The target was a MarR family winged helix-turn-helix transcriptional regulator from Pseudomonas.

Target sequence: MFDLQNIGTQQTAMEAFFFGYQAFTAKADEMLARRGLSRVHHRILFFIGKYPGLSMKQLLGYLGVSKQALNTPLRQLLEMDLVESLAAEDDKRKRLLGLTREGAKLELALRREQAKLLQRAFGEAGEAAVEGWLRVNQALGRAHQAATVQE

Starting minibinder sequence: QSLRSIYREMARLSSGYPTPAGIALKRLGFLVQSVAEADDDDISDLADEALFFLDRFRYIIAEHGDDPEFGPRARSLLRSARRLLRRARQ

Structure prediction before any mutation:
Amino acid sequence: MFDLQNIGTQQTAMEAFFFGYQAFTAKADEMLARRGLSRVHHRILFFIGKYPGLSMKQLLGYLGVSKQALNTPLRQLLEMDLVESLAAEDDKRKRLLGLTREGAKLELALRREQAKLLQRAFGEAGEAAVEGWLRVNQALGRAHQAATVQE
Amino acid sequence: QSLRSIYREMARLSSGYPTPAGIALKRLGFLVQSVAEADDDDISDLADEALFFLDRFRYIIAEHGDDPEFGPRARSLLRSARRLLRRARQ
Repeated sequence: MFDLQNIGTQQTAMEAFFFGYQAFTAKADEMLARRGLSRVHHRILFFIGKYPGLSMKQLLGYLGVSKQALNTPLRQLLEMDLVESLAAEDDKRKRLLGLTREGAKLELALRREQAKLLQRAFGEAGEAAVEGWLRVNQALGRAHQAATVQE
Repeated sequence: QSLRSIYREMARLSSGYPTPAGIALKRLGFLVQSVAEADDDDISDLADEALFFLDRFRYIIAEHGDDPEFGPRARSLLRSARRLLRRARQ
């Protein structure tokens, strides 16, 4: 039984989170690297796929990076025809972001590989552990998510 | 009506609407296409994926539901897609 205030339990949790995340990203990192892409490109594809019509300002908010840090990887995705940028109907100076067919295929392939890992881990751990894992991770993420969407 | 006819119509309708609703419909079209082109072993999982995003994007698409050319057509495509995707999942 874990004692939640025990330092050993906390360090075990930190290690498990770190190595679990490494395992979670390993196959996706390999798939991205074969195309000359990195984790920042994956995050861009993920958010554009999750939020069709995302503006540049909204994308910056989700990624938590500077415009300078976003410009190069986004331009690469546009040049590779993985992302498209459309002038908004109500304001032609506003750009709406979407996935192209090839961007959608790549994003789906990345998600499916990560889903395979989760399926195996969830099957091994069992339903109660999955519920606990979700509750803990949602608690960790809640404050950041609230700050991101205040605009 | 087939999944192929559905995703082709989604692509056609979305191309005239550079809006979040149009972009969302185009994204759903890619997912429906993935199901239509899937190997038998993948169909159920891909159909689940498409249904998940259909429910997620439905509200974005509905925000432009008062456009007389887009709204009724998009709603019809979503109903047909849901029915065919549920059948393909089984």

Every structure and binding outcome described here is a computed prediction, with no laboratory measurement behind it.

In the first round, the binder mutation P18R was predicted to be beneficial. The proline, in the loop before helix 2, had rested against target L86. Arginine instead lay along target E89 and hydrogen-bonded to the backbone of target A87 and to E89, with a backbone-to-backbone link to the latter. Proline has no amide hydrogen to donate, so replacing it plausibly let the loop pair with the target's main chain. Although binder R56 lost its hydrogen bond to the backbone of target K50, this variant became the incumbent, the design on which further mutations were made.

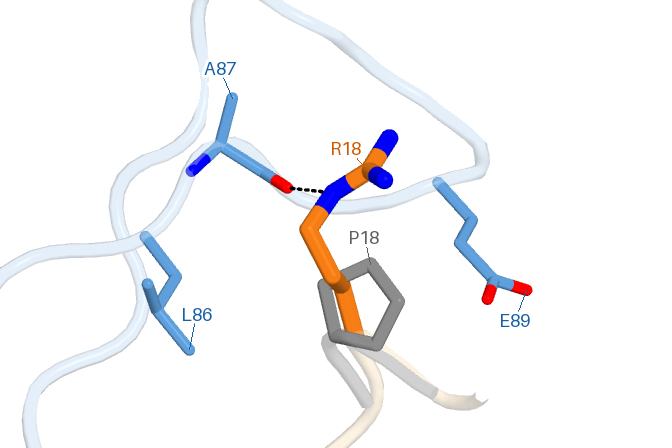
P18R beside target L86, A87 and E89, with the old side chain in gray, the new one in orange and target residues in blue. Dashes in these pictures mark polar contacts in a single prediction; only those that persist from model to model count as bonds in the text.

The second round introduced T19Y/I23Y, a large predicted loss. Binder T19 had touched target E89, while I23, on helix 2, had nestled among target P52, G53, L86 and L96. The variant could not be placed reliably on the target, so its new contacts were unknown. Tyrosine may have been too bulky for the largely nonpolar site around I23, but the two mutations were not separated, and neither was kept.

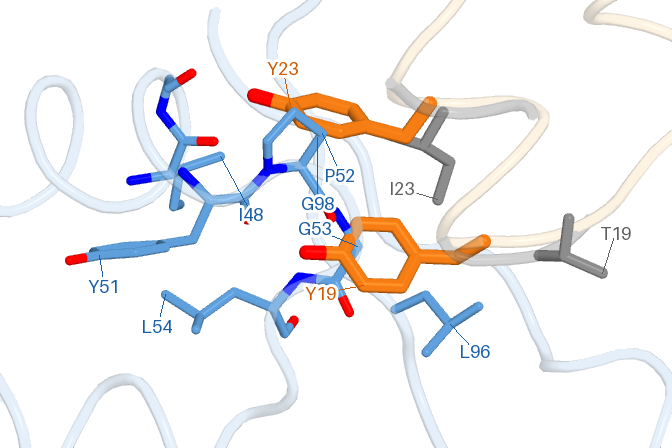
T19Y/I23Y laid onto the incumbent's pose, near target residues including P52, G53, L54 and L96.

With F57Y, in round three, the binder was predicted to bind more weakly. The phenylalanine on helix 3 had leaned against target P52. Tyrosine preserved that contact and added a hydrogen bond to the backbone of target G49, while binder R27 gained contact with target A104. These contacts did not explain the loss, and the incumbent stood.

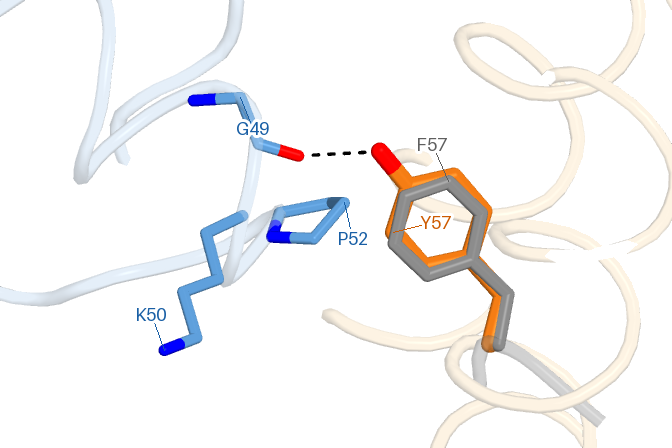
F57Y with target G49, K50 and P52.

Round four tested E49T/F57Y and gave a predicted gain. Binder Y57 made the same contacts as in the previous round. Nearby on helix 3, E49 had formed a salt bridge with target R111, whereas the shorter threonine only grazed target L108 and R111. Binder R27 again reached target A104, but this time it also left target P52 and no longer sat near the positive charge of R111.

Because F57Y alone had been deleterious, the comparison pointed to E49T as the helpful change, at least alongside Y57. Relief of repulsion between the arginines may have outweighed the lost salt bridge. Both mutations entered the incumbent.

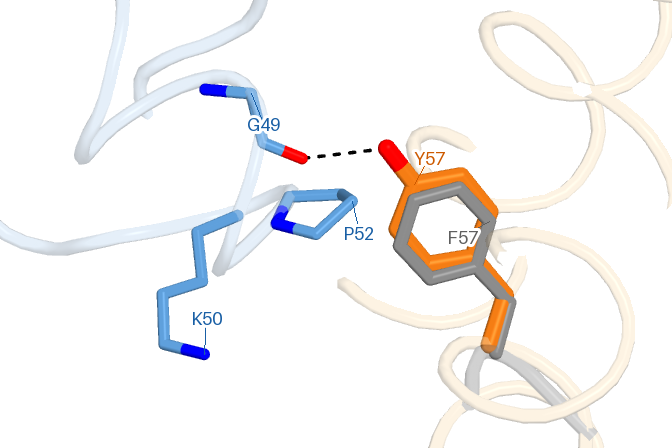
The F57Y mutation of E49T/F57Y, with target G49, K50 and P52.

D45E, in round five, was predicted to be neutral. The aspartate on binder helix 3 had scarcely reached target R112, and the longer glutamate lay against it and formed a salt bridge. An exposed ion pair often gains little over the same charges surrounded by water, and binder D42 already paired with this arginine, which may explain the lack of benefit. The mutation was not retained.

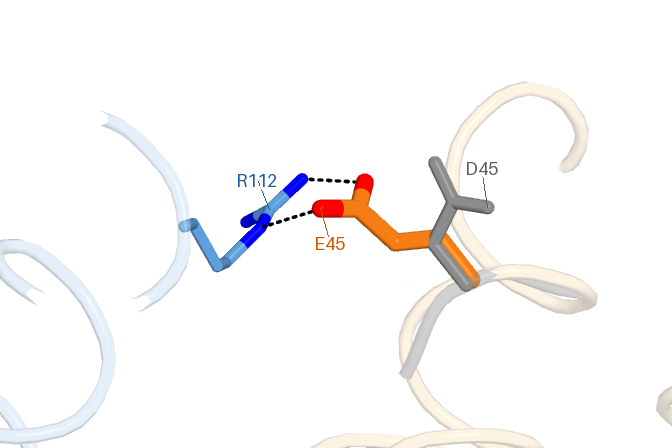
D45E beside target R112.

Round six brought P20M/F30E/Q33F, all on helix 2, and the binder was predicted to bind far more weakly. Methionine kept the proline's contact with target G53. The F30 ring had covered target T100, R101 and A104, but glutamate touched only R101. At binder position 33, phenylalanine replaced a hydrogen bond to R101 with simple packing, and binder E37 lost its salt bridge to the same arginine. The variant thus gave up both nonpolar coverage and polar pairing around R101, a likely reason for the loss, and it was discarded.

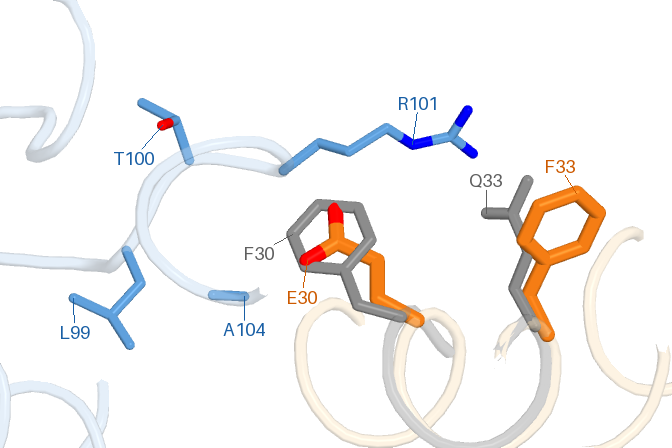
F30E and Q33F facing target L99, T100, R101 and A104.

G16Q/F30Q/L31D, in round seven, was predicted to be strongly deleterious. Binder position 16, on helix 1, stayed at the fringe of target E89. Q30 hydrogen-bonded to the backbone of target L99 and touched A104, but lacked the ring's contacts with target T100 and R101. Binder L31 had brushed target L108, whereas aspartate made no lasting contact. Binder R27 also moved from target A104 back toward P52 and the like-charged R111, and binder D42 lost its packing against target R112. Losing the ring again was a plausible cause, as was putting a charge near a leucine, but neither was isolated. The incumbent was unchanged.

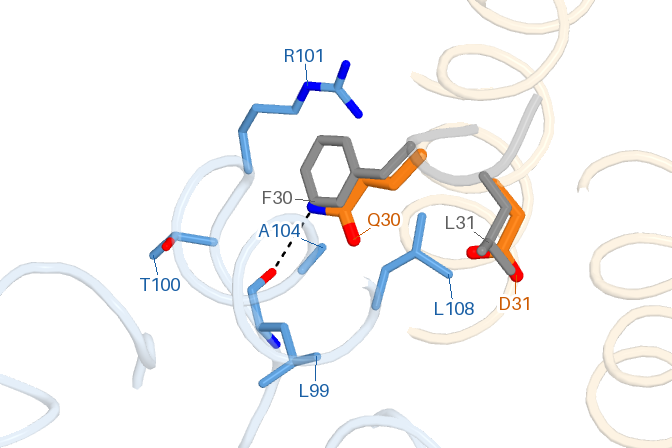
F30Q and L31D with target L99, T100, R101, A104 and L108.

A large predicted loss followed A24R/E37D in round eight. On binder helix 2, the small A24 had sat against target P52, and E37 had formed a salt bridge with target R101. No dependable binding arrangement emerged for the variant. Arginine may have crowded the loop around P52, or the shorter aspartate may have fallen short of R101. Both mutations were dropped.

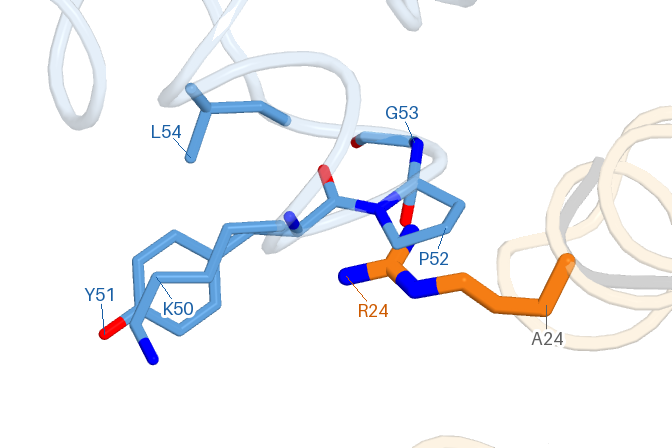
A24R superimposed on the incumbent's pose, beside target K50 through L54.

In round nine, P20F/F30W/D45E was predicted to weaken binding greatly. Binder P20 had contacted target G53, F30 had covered target T100, R101 and A104, and D45 had lain at the edge of target R112. The variant's position on the target was too uncertain to assign contacts. Since D45E alone had been neutral, suspicion fell on the enlarged side chains at positions 20 and 30, either of which might have overfilled its site. None of the mutations was kept.

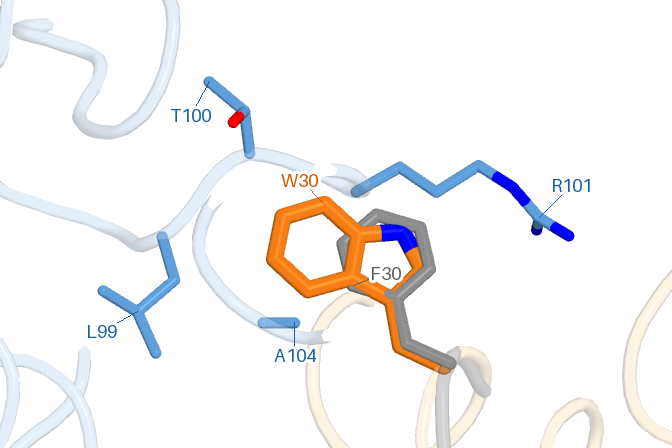
F30W laid onto the incumbent's pose, against target L99, T100, R101 and A104.

The tenth round, R18Y/L31M/Q33E, yielded a predicted loss. Binder Y18 retained the main-chain pairing with target E89 and rested on target L86 and A87, but lacked the arginine's other hydrogen bonds. M31 lost the leucine's light touch on target L108. Binder E33 turned a hydrogen bond with target R101 into a salt bridge, yet binder E37 lost its own, suggesting that the glutamates competed for one partner. Elsewhere, binder I23 lost contact with target G53, and binder R27 exchanged contact with target A104 for a hydrogen bond to the backbone of G49. No single cause could be assigned, and the incumbent remained.

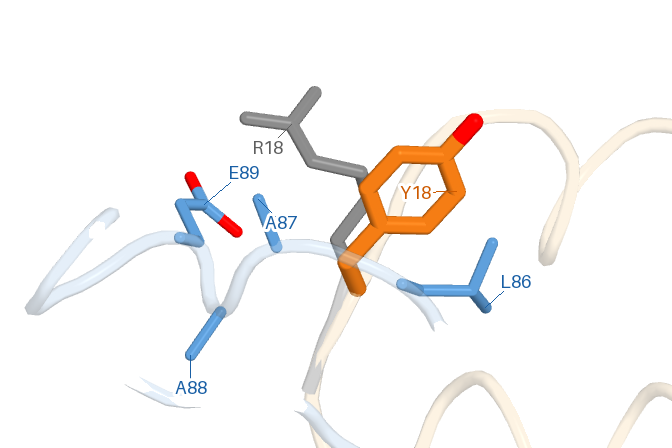
R18Y with target L86, A87, A88 and E89.

Round eleven's Y17T/K26E/L46S was predicted to be highly deleterious. Binder Y17 had only skimmed target E89, but K26 on helix 2 had paired with target E84, and L46 on helix 3 had lain against target L108 and R112. Modelling found no trustworthy placement for the variant. Reversing the charge at position 26 would be expected to repel E84, and serine would remove most of the leucine's nonpolar surface. Either could have contributed, and the set was rejected.

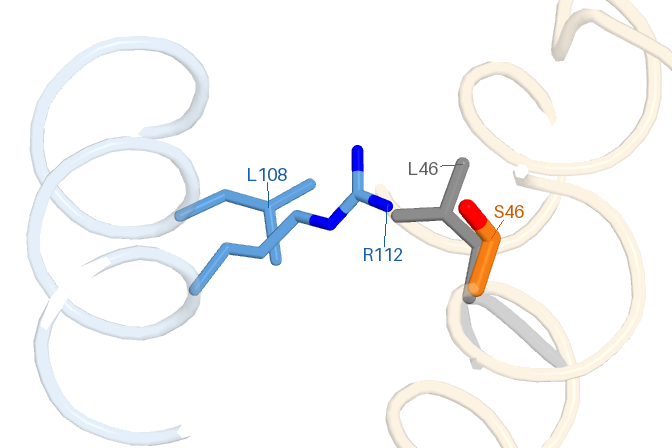
L46S overlaid on the incumbent's pose, near target L108 and R112.

The binder carrying D45E/L46Y/Y57I, in round twelve, was predicted to bind much more weakly. It too lacked a reliable docked structure. With D45E neutral by itself, the other helix 3 mutations were the likelier causes. Tyrosine may have fitted poorly where leucine had met target L108 and R112, and isoleucine could not reproduce the hydrogen bond from Y57 to target G49 or present a flat ring to target P52. The incumbent was retained.

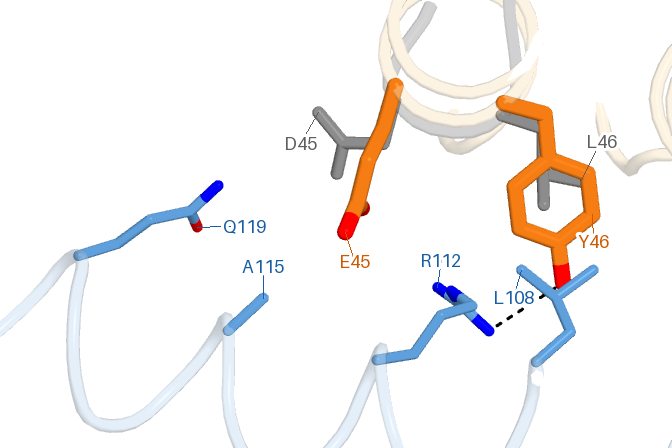
L46Y and D45E near target L108, R112, A115 and Q119.

Round thirteen combined P20Q/R27T/S34A, all on helix 2, for a large predicted gain. Glutamine maintained the proline's contact with target G53, and alanine, like serine, just reached target L108. Binder R27 had touched target L99 and A104 and formed a salt bridge with target E107, whereas threonine gave these up and settled against target P52. Binder L46 also lost contact with target L108.

The contacts alone did not explain so large a gain. Removing a long, positive side chain near target R111 may have helped, and glutamine and alanine generally suit helices better than proline and serine do. The three mutations shared the credit and passed together into the incumbent.

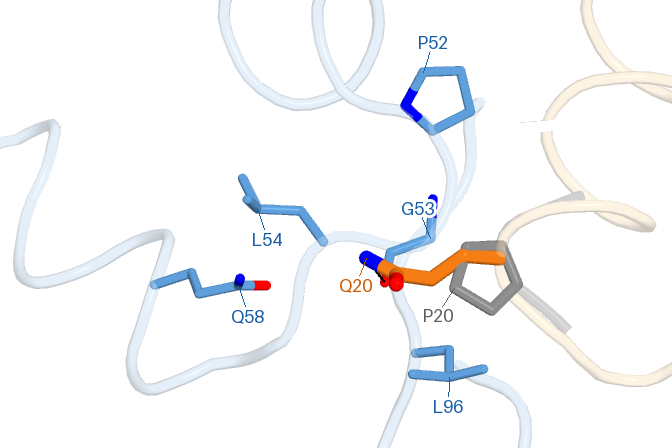
P20Q with target P52, G53, L54, Q58 and L96.

For R18Y/F30Y/F53M, in round fourteen, the predicted effect was neutral. Binder Y18 again kept the main-chain link to target E89 and lay against target L86 and A87. Y30 covered target T100, R101 and A104 just as phenylalanine had. On helix 3, F53 had rested against target R111, while methionine made only glancing contact with it and with target G49. Preserving the backbone pairing and a similarly sized ring at position 30 may have been enough, although opposing effects could have cancelled. The mutations were not adopted.

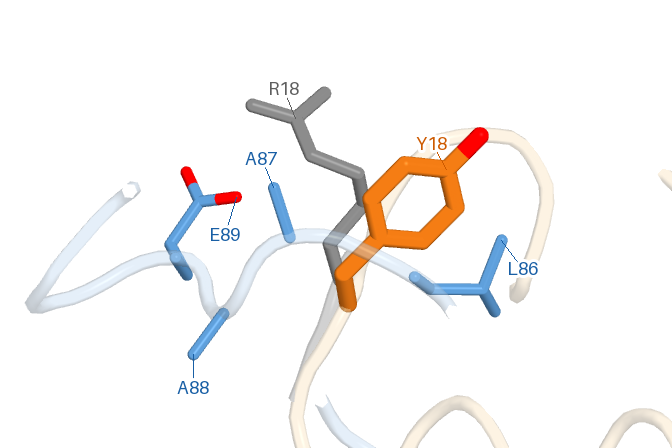
R18Y beside target L86 through E89.

L31A, in round fifteen, left predicted binding essentially unchanged. The leucine on helix 2 had contacted target L108, and alanine no longer did so steadily. Binder L46 regained contact with L108, however, perhaps compensating. A large side chain at position 31 therefore appeared dispensable in this background, and the incumbent kept its leucine.

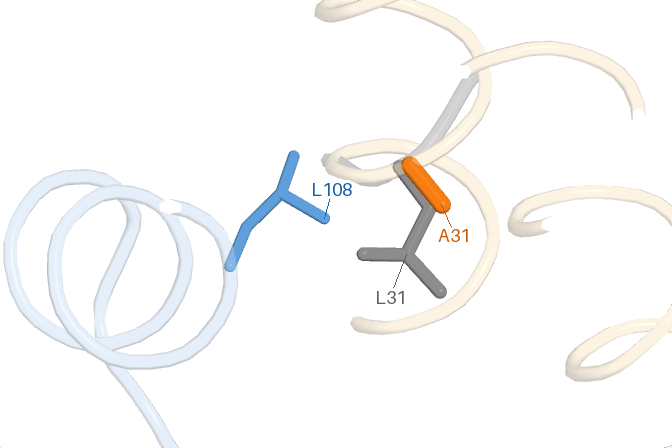
L31A opposite target L108.

In round sixteen, R56W/Y57G was predicted to be deleterious. Binder R56 had lain against target K50 despite their like charges. Tryptophan removed that pairing, hydrogen-bonded to the K50 backbone and touched target Y51 and P52, but glycine lost the tyrosine's contacts with target G49 and P52.

The binder also shifted on the target. Binder E9, T19 and K26 gained contacts with target Y62, L96 and E84, respectively, while binder R18 lost its hydrogen bond to target A87 and its main-chain pairing with E89, and binder I23 left target P52. The displacement may have cost more than the tryptophan supplied, and neither mutation was kept.

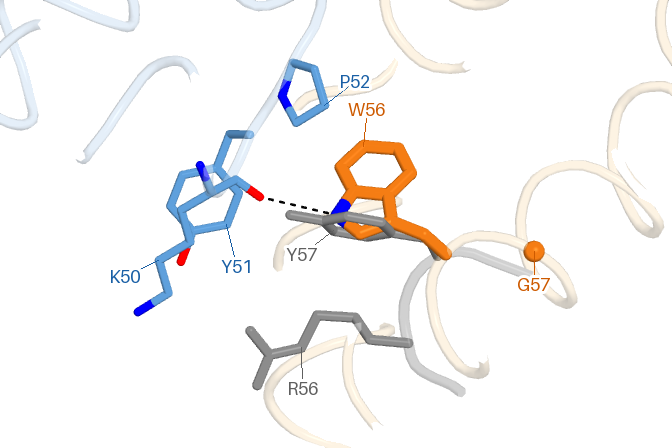
R56W/Y57G with target K50, Y51 and P52, the old binder laid onto the new pose.

The best design was therefore the incumbent from round thirteen, carrying P18R/P20Q/R27T/S34A/E49T/F57Y. It had a confidently modelled interface and was predicted to bind far more tightly than the starting design.

Final sequence: QSLRSIYREMARLSSGYRTQAGIALKTLGFLVQAVAEADDDDISDLADTALFFLDRYRYIIAEHGDDPEFGPRARSLLRSARRLLRRARQ

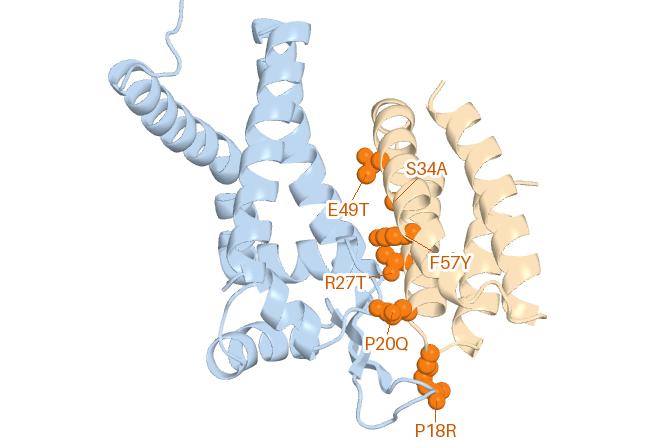
The final complex, with the target in pale blue, the binder in pale orange and side chains that differ from the start as orange spheres.

For this target, the predictions favored a binder loop that paired with the backbone at target E89, with arginine rather than proline at position 18. They favored compact side chains around target P52, namely binder I23, A24 and T27, with Q20 against target G53. Binder Y57 flanked this site, though it was part of a predicted gain only alongside T49. The target surface at T100, R101 and A104 suited phenylalanine or tyrosine at binder position 30, and target R112 was met by a leucine at position 46. Around these contacts, the best design kept complementary charges, pairing binder K26, E37 and D42 with target E84, R101 and R112, respectively.

The predictions disfavored variants with bulky residues at binder positions 23 or 24, glutamate, glutamine or tryptophan at 30, a reversed charge at 26, serine or tyrosine at 46, or no ring at 57, although each of these was tested only with other mutations. Extra salt bridges to target arginines that already had partners brought no predicted gain, and the strongest design did without the starting salt bridges to target E107 and R111.